# Side-chain swaps in a minibinder for a PRC-barrel protein

The target was a PRC-barrel domain containing protein from Bradyrhizobium erythrophlei. Its site combined a partly hydrophobic helix, an adjacent acidic strand and a loop near the N-terminus.

Target sequence, possibly a single domain: MSASSNGDKRGMNILRELHAAEQDLVGRTVVLTDGTAGTIDDVFLDDEHGLRISIRGHEGRWPISTVKHIES

Starting binder, 89 residues: NEEEEEEEEELKEIYLMKKLMLKIIEMLIEMLKKNGLSPEAIERLEKIYNELKSEEIDSYKKLKSFQEMILQIIIPIIKEIEELEEEEQ

Folding the sequences together gives this model.
């Protein structure tokens, strides 16, 4: 009955963050810090705390932190 | 050798992502059991866990398909849990 563990929600929170990022970013046009520009195609789990994005027509998987500007 | 190094690095990234995903599934199953929630979701997550653990994953496309299956199961449950937490507040 007790829901007391600190790690109890960690998996859920990671997936909640991933889902929110998918809702907010997929289909939007962005410019990355390295100048790459394009439409976000997918969002992926990267490590325990990070997300990566793919851009339509590009091979790379970039940390979400490299998004410099969101245009649409 | 450069081509081999790039493929080896990609496979290492995929392996780490797979291990993370397995850990997340374990955490979800534990949370659901602790809270007495959704035995159907637990069973589905256990099947996905076993499949992911046993399958050689060599592409981001395969990882994405597992990621999507997990999300489809857990999103409705996240909403239920949020509703229960609001009632306790």

Binder helices 1 and 3 lay against target Met12, Leu15 and Leu18 on the helix and Phe44 and Leu45 on the strand. All complexes were modeled, so structures and binding outcomes alike were predictions rather than measurements. Each mutant was made from, and compared with, the incumbent, the best design up to that point.

## p.Tyr60Glu and p.Gln67Arg

p.Tyr60Glu with p.Gln67Arg: a far worse predicted binder. On helix 3, Tyr60 had rested against target Phe44 and Arg61, while Gln67 had hydrogen-bonded to the target backbone at Val43 and Leu45. The mutant could not be placed reliably. Losing these strand contacts was a plausible cause, though neither swap was isolated.

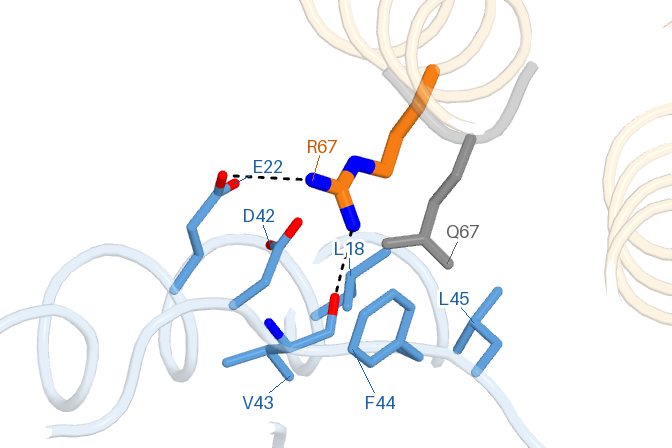
p.Gln67Arg near target Val43 and Leu45, with the old side chain gray, the new one orange and target residues blue. Here and below, any dashes link polar atoms that lie close in one sampled model; only those that persist from model to model count as bonds in the text.

## p.Leu71Gln

p.Leu71Gln left the binder weaker in the prediction. Leu71, on helix 3, had touched target Leu15 and Leu18. Glutamine kept Leu18 and hydrogen-bonded to target Glu22, but lost Leu15. The polar bond apparently did not repay the lost hydrophobic contact.

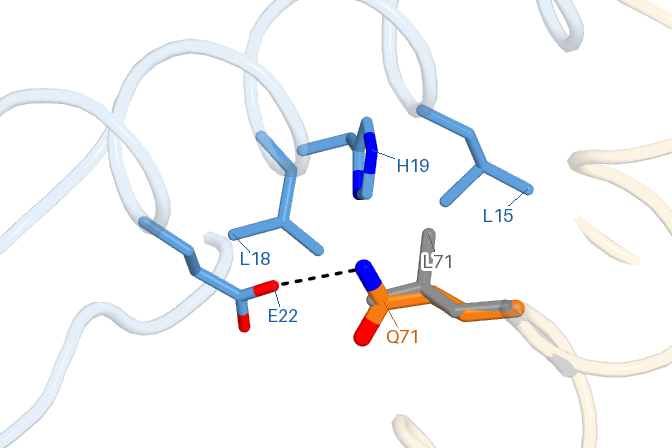
p.Leu71Gln with target Leu15, Leu18 and Glu22.

## p.Leu16Arg

The computed binding call for p.Leu16Arg was a gain. Leucine at this helix 1 position had no lasting target partner, whereas arginine formed a salt bridge with target Asp47. A long, positive side chain probably suited the acidic end of the strand. This mutant became the incumbent.

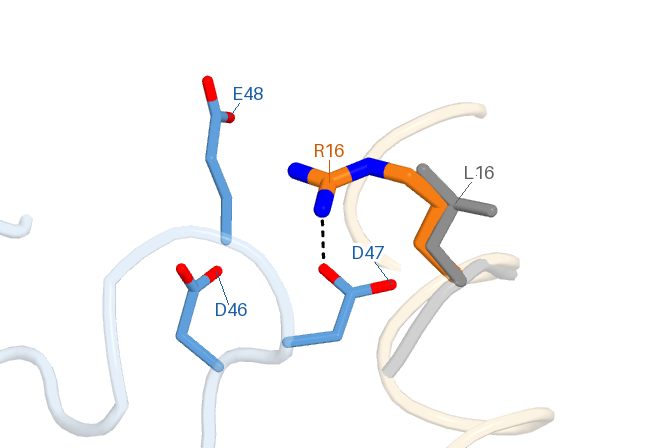
p.Leu16Arg with target Asp46, Asp47 and Glu48.

## p.Leu20Phe and p.Met31Phe

Next to the incumbent, the mutant with p.Leu20Phe and p.Met31Phe was predicted to bind better. On helix 1, Phe20 kept leucine's contacts with target Leu45, Asp46 and Asp47. Phe31 kept target Met12 and exchanged Asp8 for Lys9, while binder Asn35 gained a hydrogen bond to the backbone of target Asn6. The rings may have fitted the surface well, but their contributions could not be separated. Both swaps were carried forward.

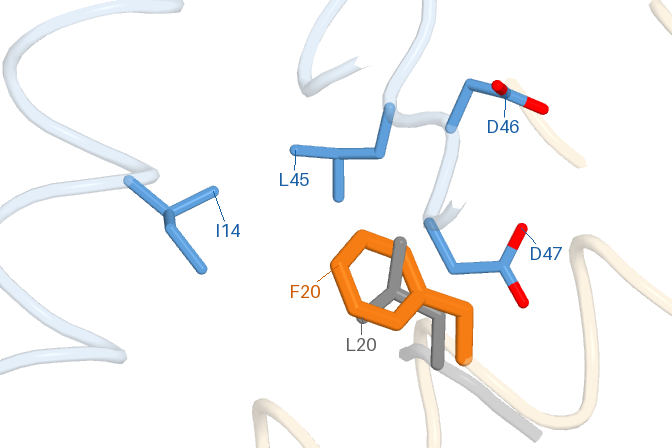
p.Leu20Phe with target Leu45, Asp46 and Asp47.

## p.Ile24Gly and p.Ile70Tyr

p.Ile24Gly with p.Ile70Tyr: a much worse binder, as modeled. Ile24, on helix 1, had bridged target Leu15 and Leu45, and Ile70, on helix 3, had grazed Leu15. No dependable binding arrangement emerged. Glycine removes a hydrophobic side chain and tends to destabilize helices, though the bulky tyrosine might also have interfered.

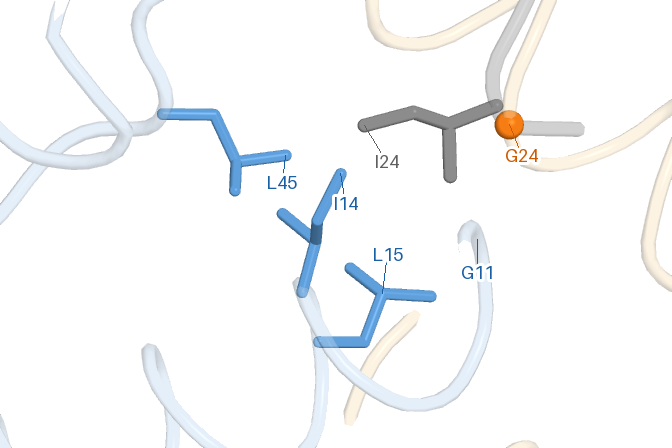
p.Ile24Gly with target Ile14, Leu15 and Leu45.

## p.Phe31Val and p.Tyr60Phe

p.Phe31Val and p.Tyr60Phe left predicted binding about equally good. Binder position 31 moved from target Lys9 and Met12 to Gly7 and Asp8, and position 60 kept target Arg61 but lost Phe44. Unless the swaps offset each other, neither the ring at 31 nor the hydroxyl at 60 seemed essential. The incumbent stayed.

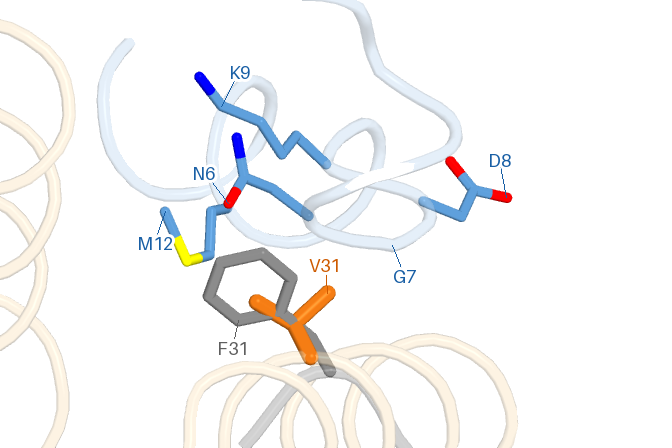
p.Phe31Val with target Gly7, Asp8, Lys9 and Met12.

## p.Ile74Tyr

For p.Ile74Tyr, the prediction was a loss of binding. Isoleucine on helix 3 had contacted target Leu15, and tyrosine also reached target Met12 and Arg16. However, binder Leu28 lost target Gly11 and Leu15, suggesting that the ring won its contacts by disturbing the neighboring helix's fit.

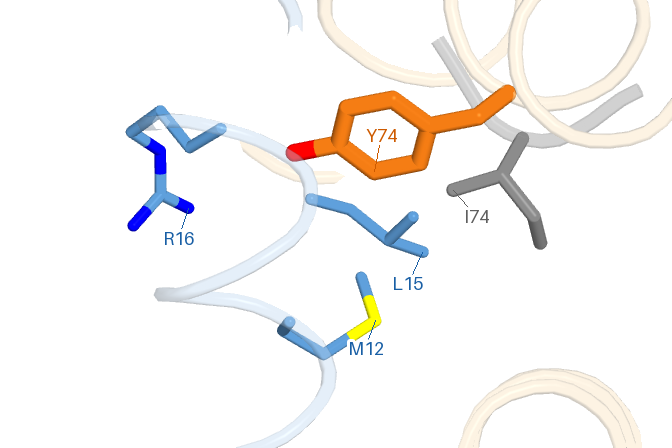
p.Ile74Tyr with target Met12, Leu15 and Arg16.

## p.Ile24Tyr, p.Leu71Ser and p.Ile78Trp

Compared with the incumbent, the p.Ile24Tyr, p.Leu71Ser and p.Ile78Trp mutant was expected to bind far worse. Binder Tyr24 added target Gly11 and Ile14, and Trp78, on helix 3, traded target Met12 for Leu15. Binder Ser71 only skimmed target Leu15 and Leu18, which leucine had covered. Larger rings apparently could not substitute for the original aliphatic fit, and may have disrupted it themselves.

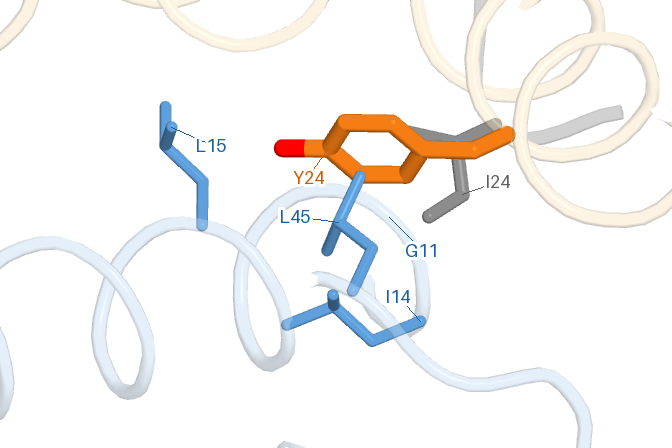
p.Ile24Tyr with target Gly11, Ile14, Leu15 and Leu45.

## p.Asn35His

p.Asn35His: essentially no change in predicted binding. This helix 1 position exchanged its hydrogen bond to the backbone of target Asn6 for one to Asp8, which also gained a salt bridge from binder Lys34. One polar attachment to the loop seemed as good as another, and the swap was not kept.

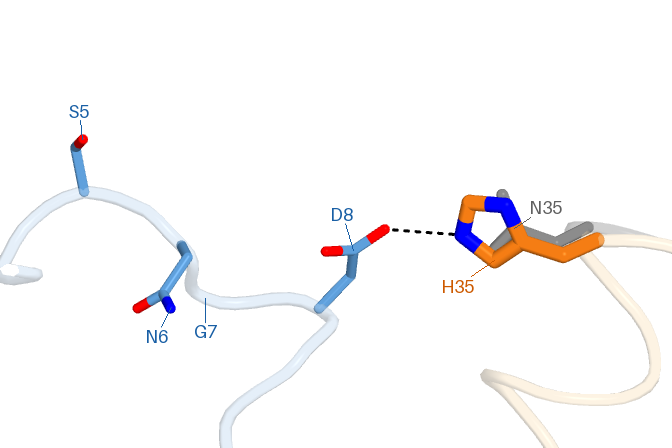
p.Asn35His with target Asn6 and Asp8.

## p.Phe20Leu and p.Ile24Val

p.Phe20Leu and p.Ile24Val left a binder of about equal computed strength. Binder Leu20 met the same strand residues as phenylalanine, while Val24 kept target Leu15 and traded Leu45 for Ile14. The smaller hydrophobic pair appeared tolerable, but did not displace the incumbent.

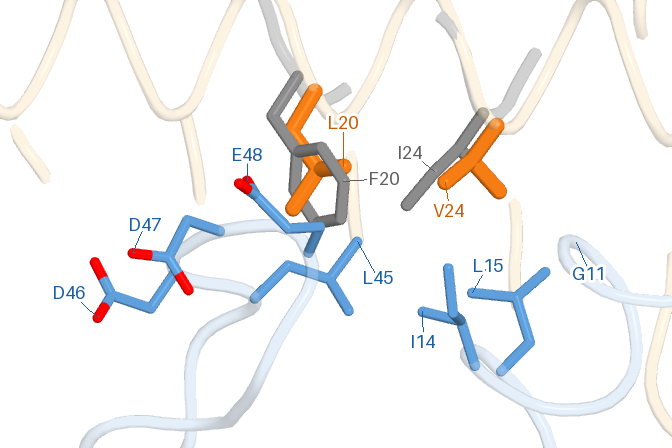
p.Phe20Leu and p.Ile24Val with target Ile14, Leu15 and Leu45.

## p.Leu28Ser, p.Leu71Trp and p.Ile81Ser

The modeled binding call for p.Leu28Ser, p.Leu71Trp and p.Ile81Ser was a large loss. Leu28, on helix 1, had covered target Gly11, Met12 and Leu15, whereas serine offered only a hydrogen bond to the Met12 backbone. Binder Trp71 kept target Leu18 but left Leu15 for His19 and Glu22. Position 81, on helix 3, remained marginal. Uncovering target Leu15 probably contributed, although no single swap could be blamed.

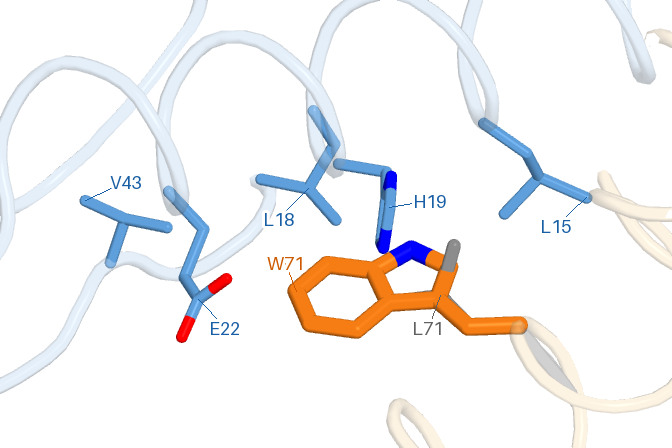
p.Leu71Trp with target Leu15, Leu18, His19 and Glu22.

## p.Arg16Leu, p.Leu28Phe and p.Ile78Tyr

Beside the incumbent, the mutant carrying p.Arg16Leu, p.Leu28Phe and p.Ile78Tyr was predicted to bind far worse. Binder position 16 lost its salt bridges to target Asp46 and Asp47, and Phe28 kept only target Met12. Binder Tyr78 retained isoleucine's partners, target Met12 and Arg16. Lost charge pairing and a poorer fit along the target helix may have added up.

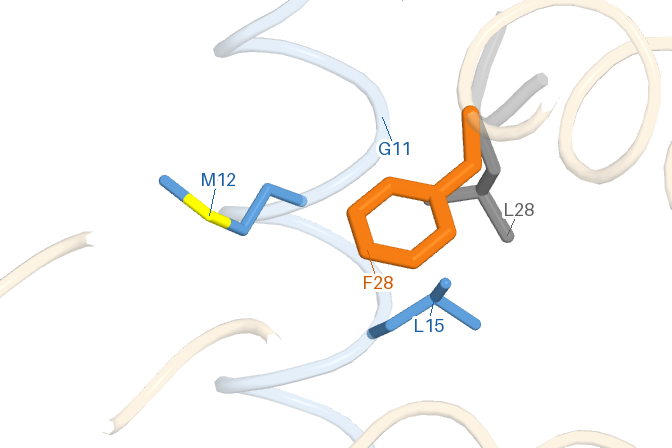
p.Leu28Phe with target Gly11, Met12 and Leu15.

## p.Ile70Leu

p.Ile70Leu: about the same modeled binding. Leucine settled against target Leu15, which isoleucine had only brushed, and binder Met21 reached target Leu45 while binder Lys34 left target Gly7. These shifts apparently amounted to little, and the incumbent was retained.

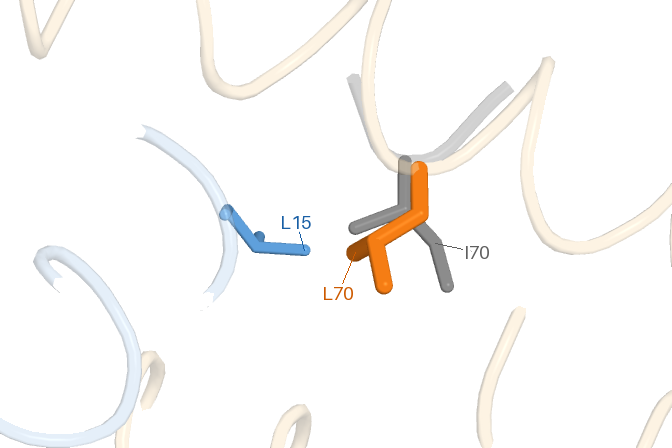
p.Ile70Leu with target Leu15.

## p.Phe20Lys and p.Leu71Arg

p.Phe20Lys and p.Leu71Arg left the binder far weaker by prediction. Binder Lys20 lost target Leu45 and Asp46 and sat near the similarly charged target Arg10. Binder Arg71 hydrogen-bonded to target His19 but gave up Leu15. Despite the acidic strand nearby, positive charges seemed ill suited to positions that had covered target leucines.

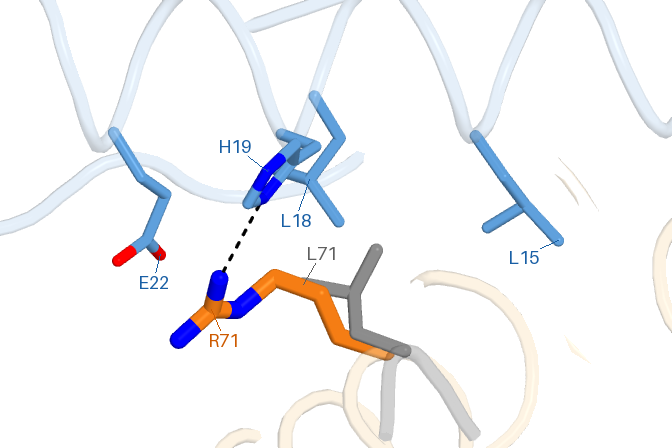
p.Leu71Arg with target Leu15, Leu18, His19 and Glu22.

## p.Arg16Gln and p.Phe31Tyr

The computed call for p.Arg16Gln with p.Phe31Tyr was no appreciable change. Binder Gln16 lost the salt bridges to target Asp46 and Asp47, but also escaped the like charge of target Arg52. Binder Tyr31 kept target Lys9 and Met12 and added Gly7. These effects may have balanced, so the bridges did not appear indispensable. Neither swap was kept.

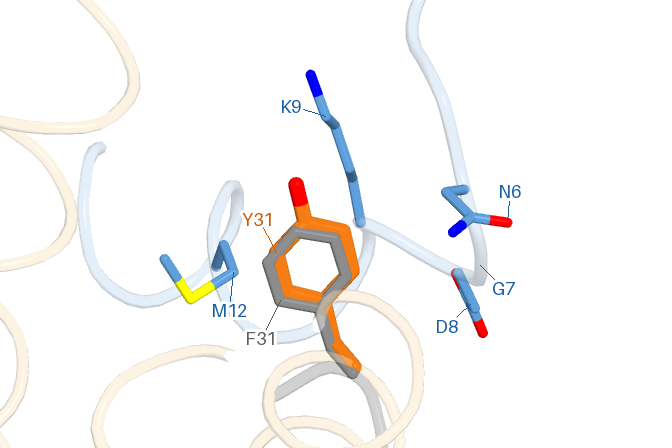
p.Phe31Tyr with target Gly7, Lys9 and Met12.

## p.Ile24Val, p.Leu63Ile and p.Ile70Leu

Against the incumbent, the p.Ile24Val, p.Leu63Ile and p.Ile70Leu mutant was predicted to bind better. Binder Val24 traded target Leu45 for Ile14, and Phe20 spread onto target Ile14 and Glu48, although binder Arg16 lost its bridge to target Asp47. On helix 3, Ile63 made faint new contact with target Phe44, and Leu70 only grazed target Leu15. These contacts did not clearly explain the gain. All three swaps were carried forward.

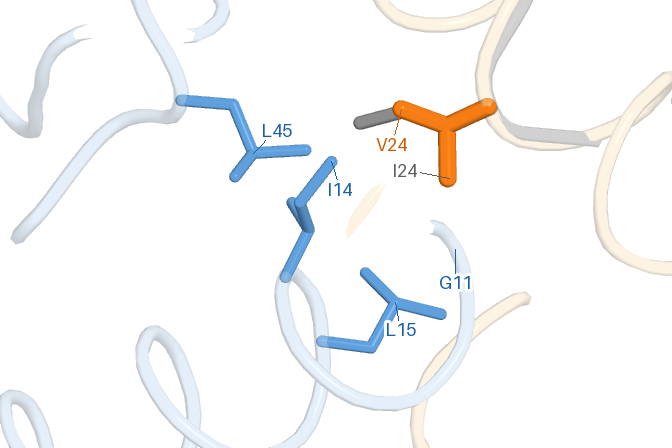
p.Ile24Val with target Ile14, Leu15 and Leu45.

## p.Ile73Phe, p.Ile74Tyr and p.Ile75Phe

p.Ile73Phe, p.Ile74Tyr and p.Ile75Phe together: a worse predicted binder. On helix 3, position 73 still lacked a regular partner and position 75 stayed on target His19. Binder Tyr74 extended beyond target Leu15 to Met12, Arg16 and His19, hydrogen-bonding to that arginine. Meanwhile binder Asn35 lost target Asn6 and binder Gln67 lost its packing against target Leu45, so the added bulk may have unsettled the wider interface.

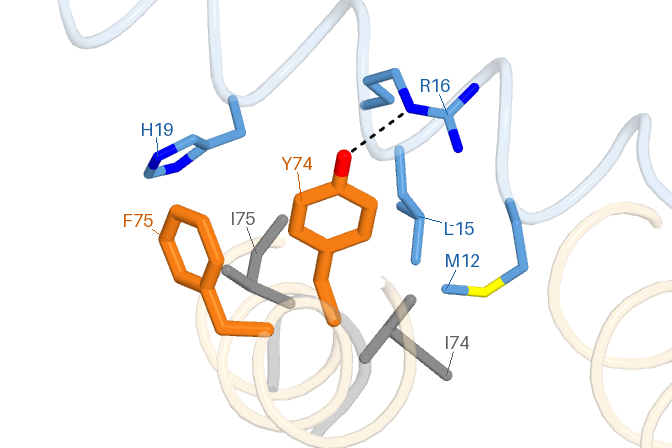
p.Ile74Tyr and p.Ile75Phe with target Met12, Leu15, Arg16 and His19.

## p.Arg16Glu, p.Phe20Met and p.Ile78Glu

p.Arg16Glu, p.Phe20Met and p.Ile78Glu left the binder weaker in the model. Binder Glu16 replaced a salt bridge to target Asp46 with a glancing contact, and Met20 kept phenylalanine's partners except Asp46. Binder Glu78 added a salt bridge to target Arg16. That bridge apparently could not offset the other changes, which included bringing a negative charge toward the acidic strand.

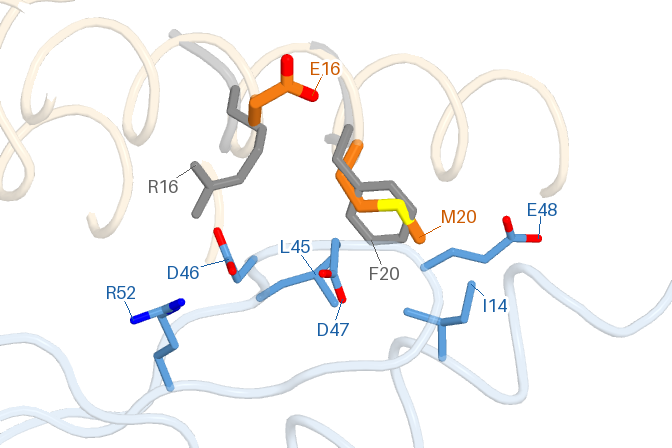
p.Phe20Met and p.Arg16Glu with target Leu45, Asp46, Asp47 and Arg52.

## The resulting design

The overall best design carried p.Leu16Arg, p.Leu20Phe, p.Ile24Val, p.Met31Phe, p.Leu63Ile and p.Ile70Leu. It was predicted to bind far better than the start, with a confidently modeled interface.

Final binder: NEEEEEEEEELKEIYRMKKFMLKVIEMLIEFLKKNGLSPEAIERLEKIYNELKSEEIDSYKKIKSFQEMLLQIIIPIIKEIEELEEEEQ

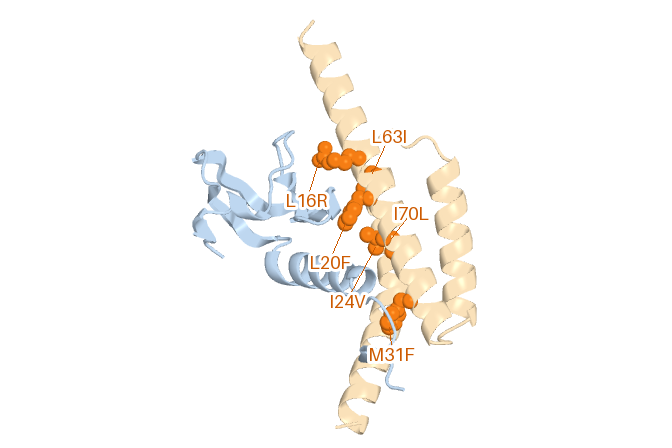
The whole final complex, with the target pale blue, the binder pale orange and side chains differing from the start as orange spheres.

## What the predictions favored

At the center, the predictions favored medium-sized aliphatic side chains around target Met12, Leu15 and Leu18: valine or isoleucine at binder position 24, leucine at 28 and 71, and isoleucine at 74 and 78. Single swaps supported this at 71 and 74, while the other evidence came from combined swaps.

Along the strand, they favored a hydrophobic residue such as phenylalanine at binder position 20, an aromatic ring at 60, and glutamine at 67 to hydrogen-bond with the target backbone. Arginine at binder position 16 improved on leucine, though glutamine was tolerated in one combination. Binder positions 31 and 35, facing the loop, accepted alternatives. Binder Lys64, Glu82 and Glu85 formed salt bridges but were never varied.

The predictions disfavored mutants with polar or bulky residues at binder position 71, tyrosine at 74, or very small or aromatic residues at 24 and 28. Combinations introducing charge at 20, 60 or 67 also fared poorly. Extra contacts were a poor guide when they came at the expense of the existing fit around target Leu15.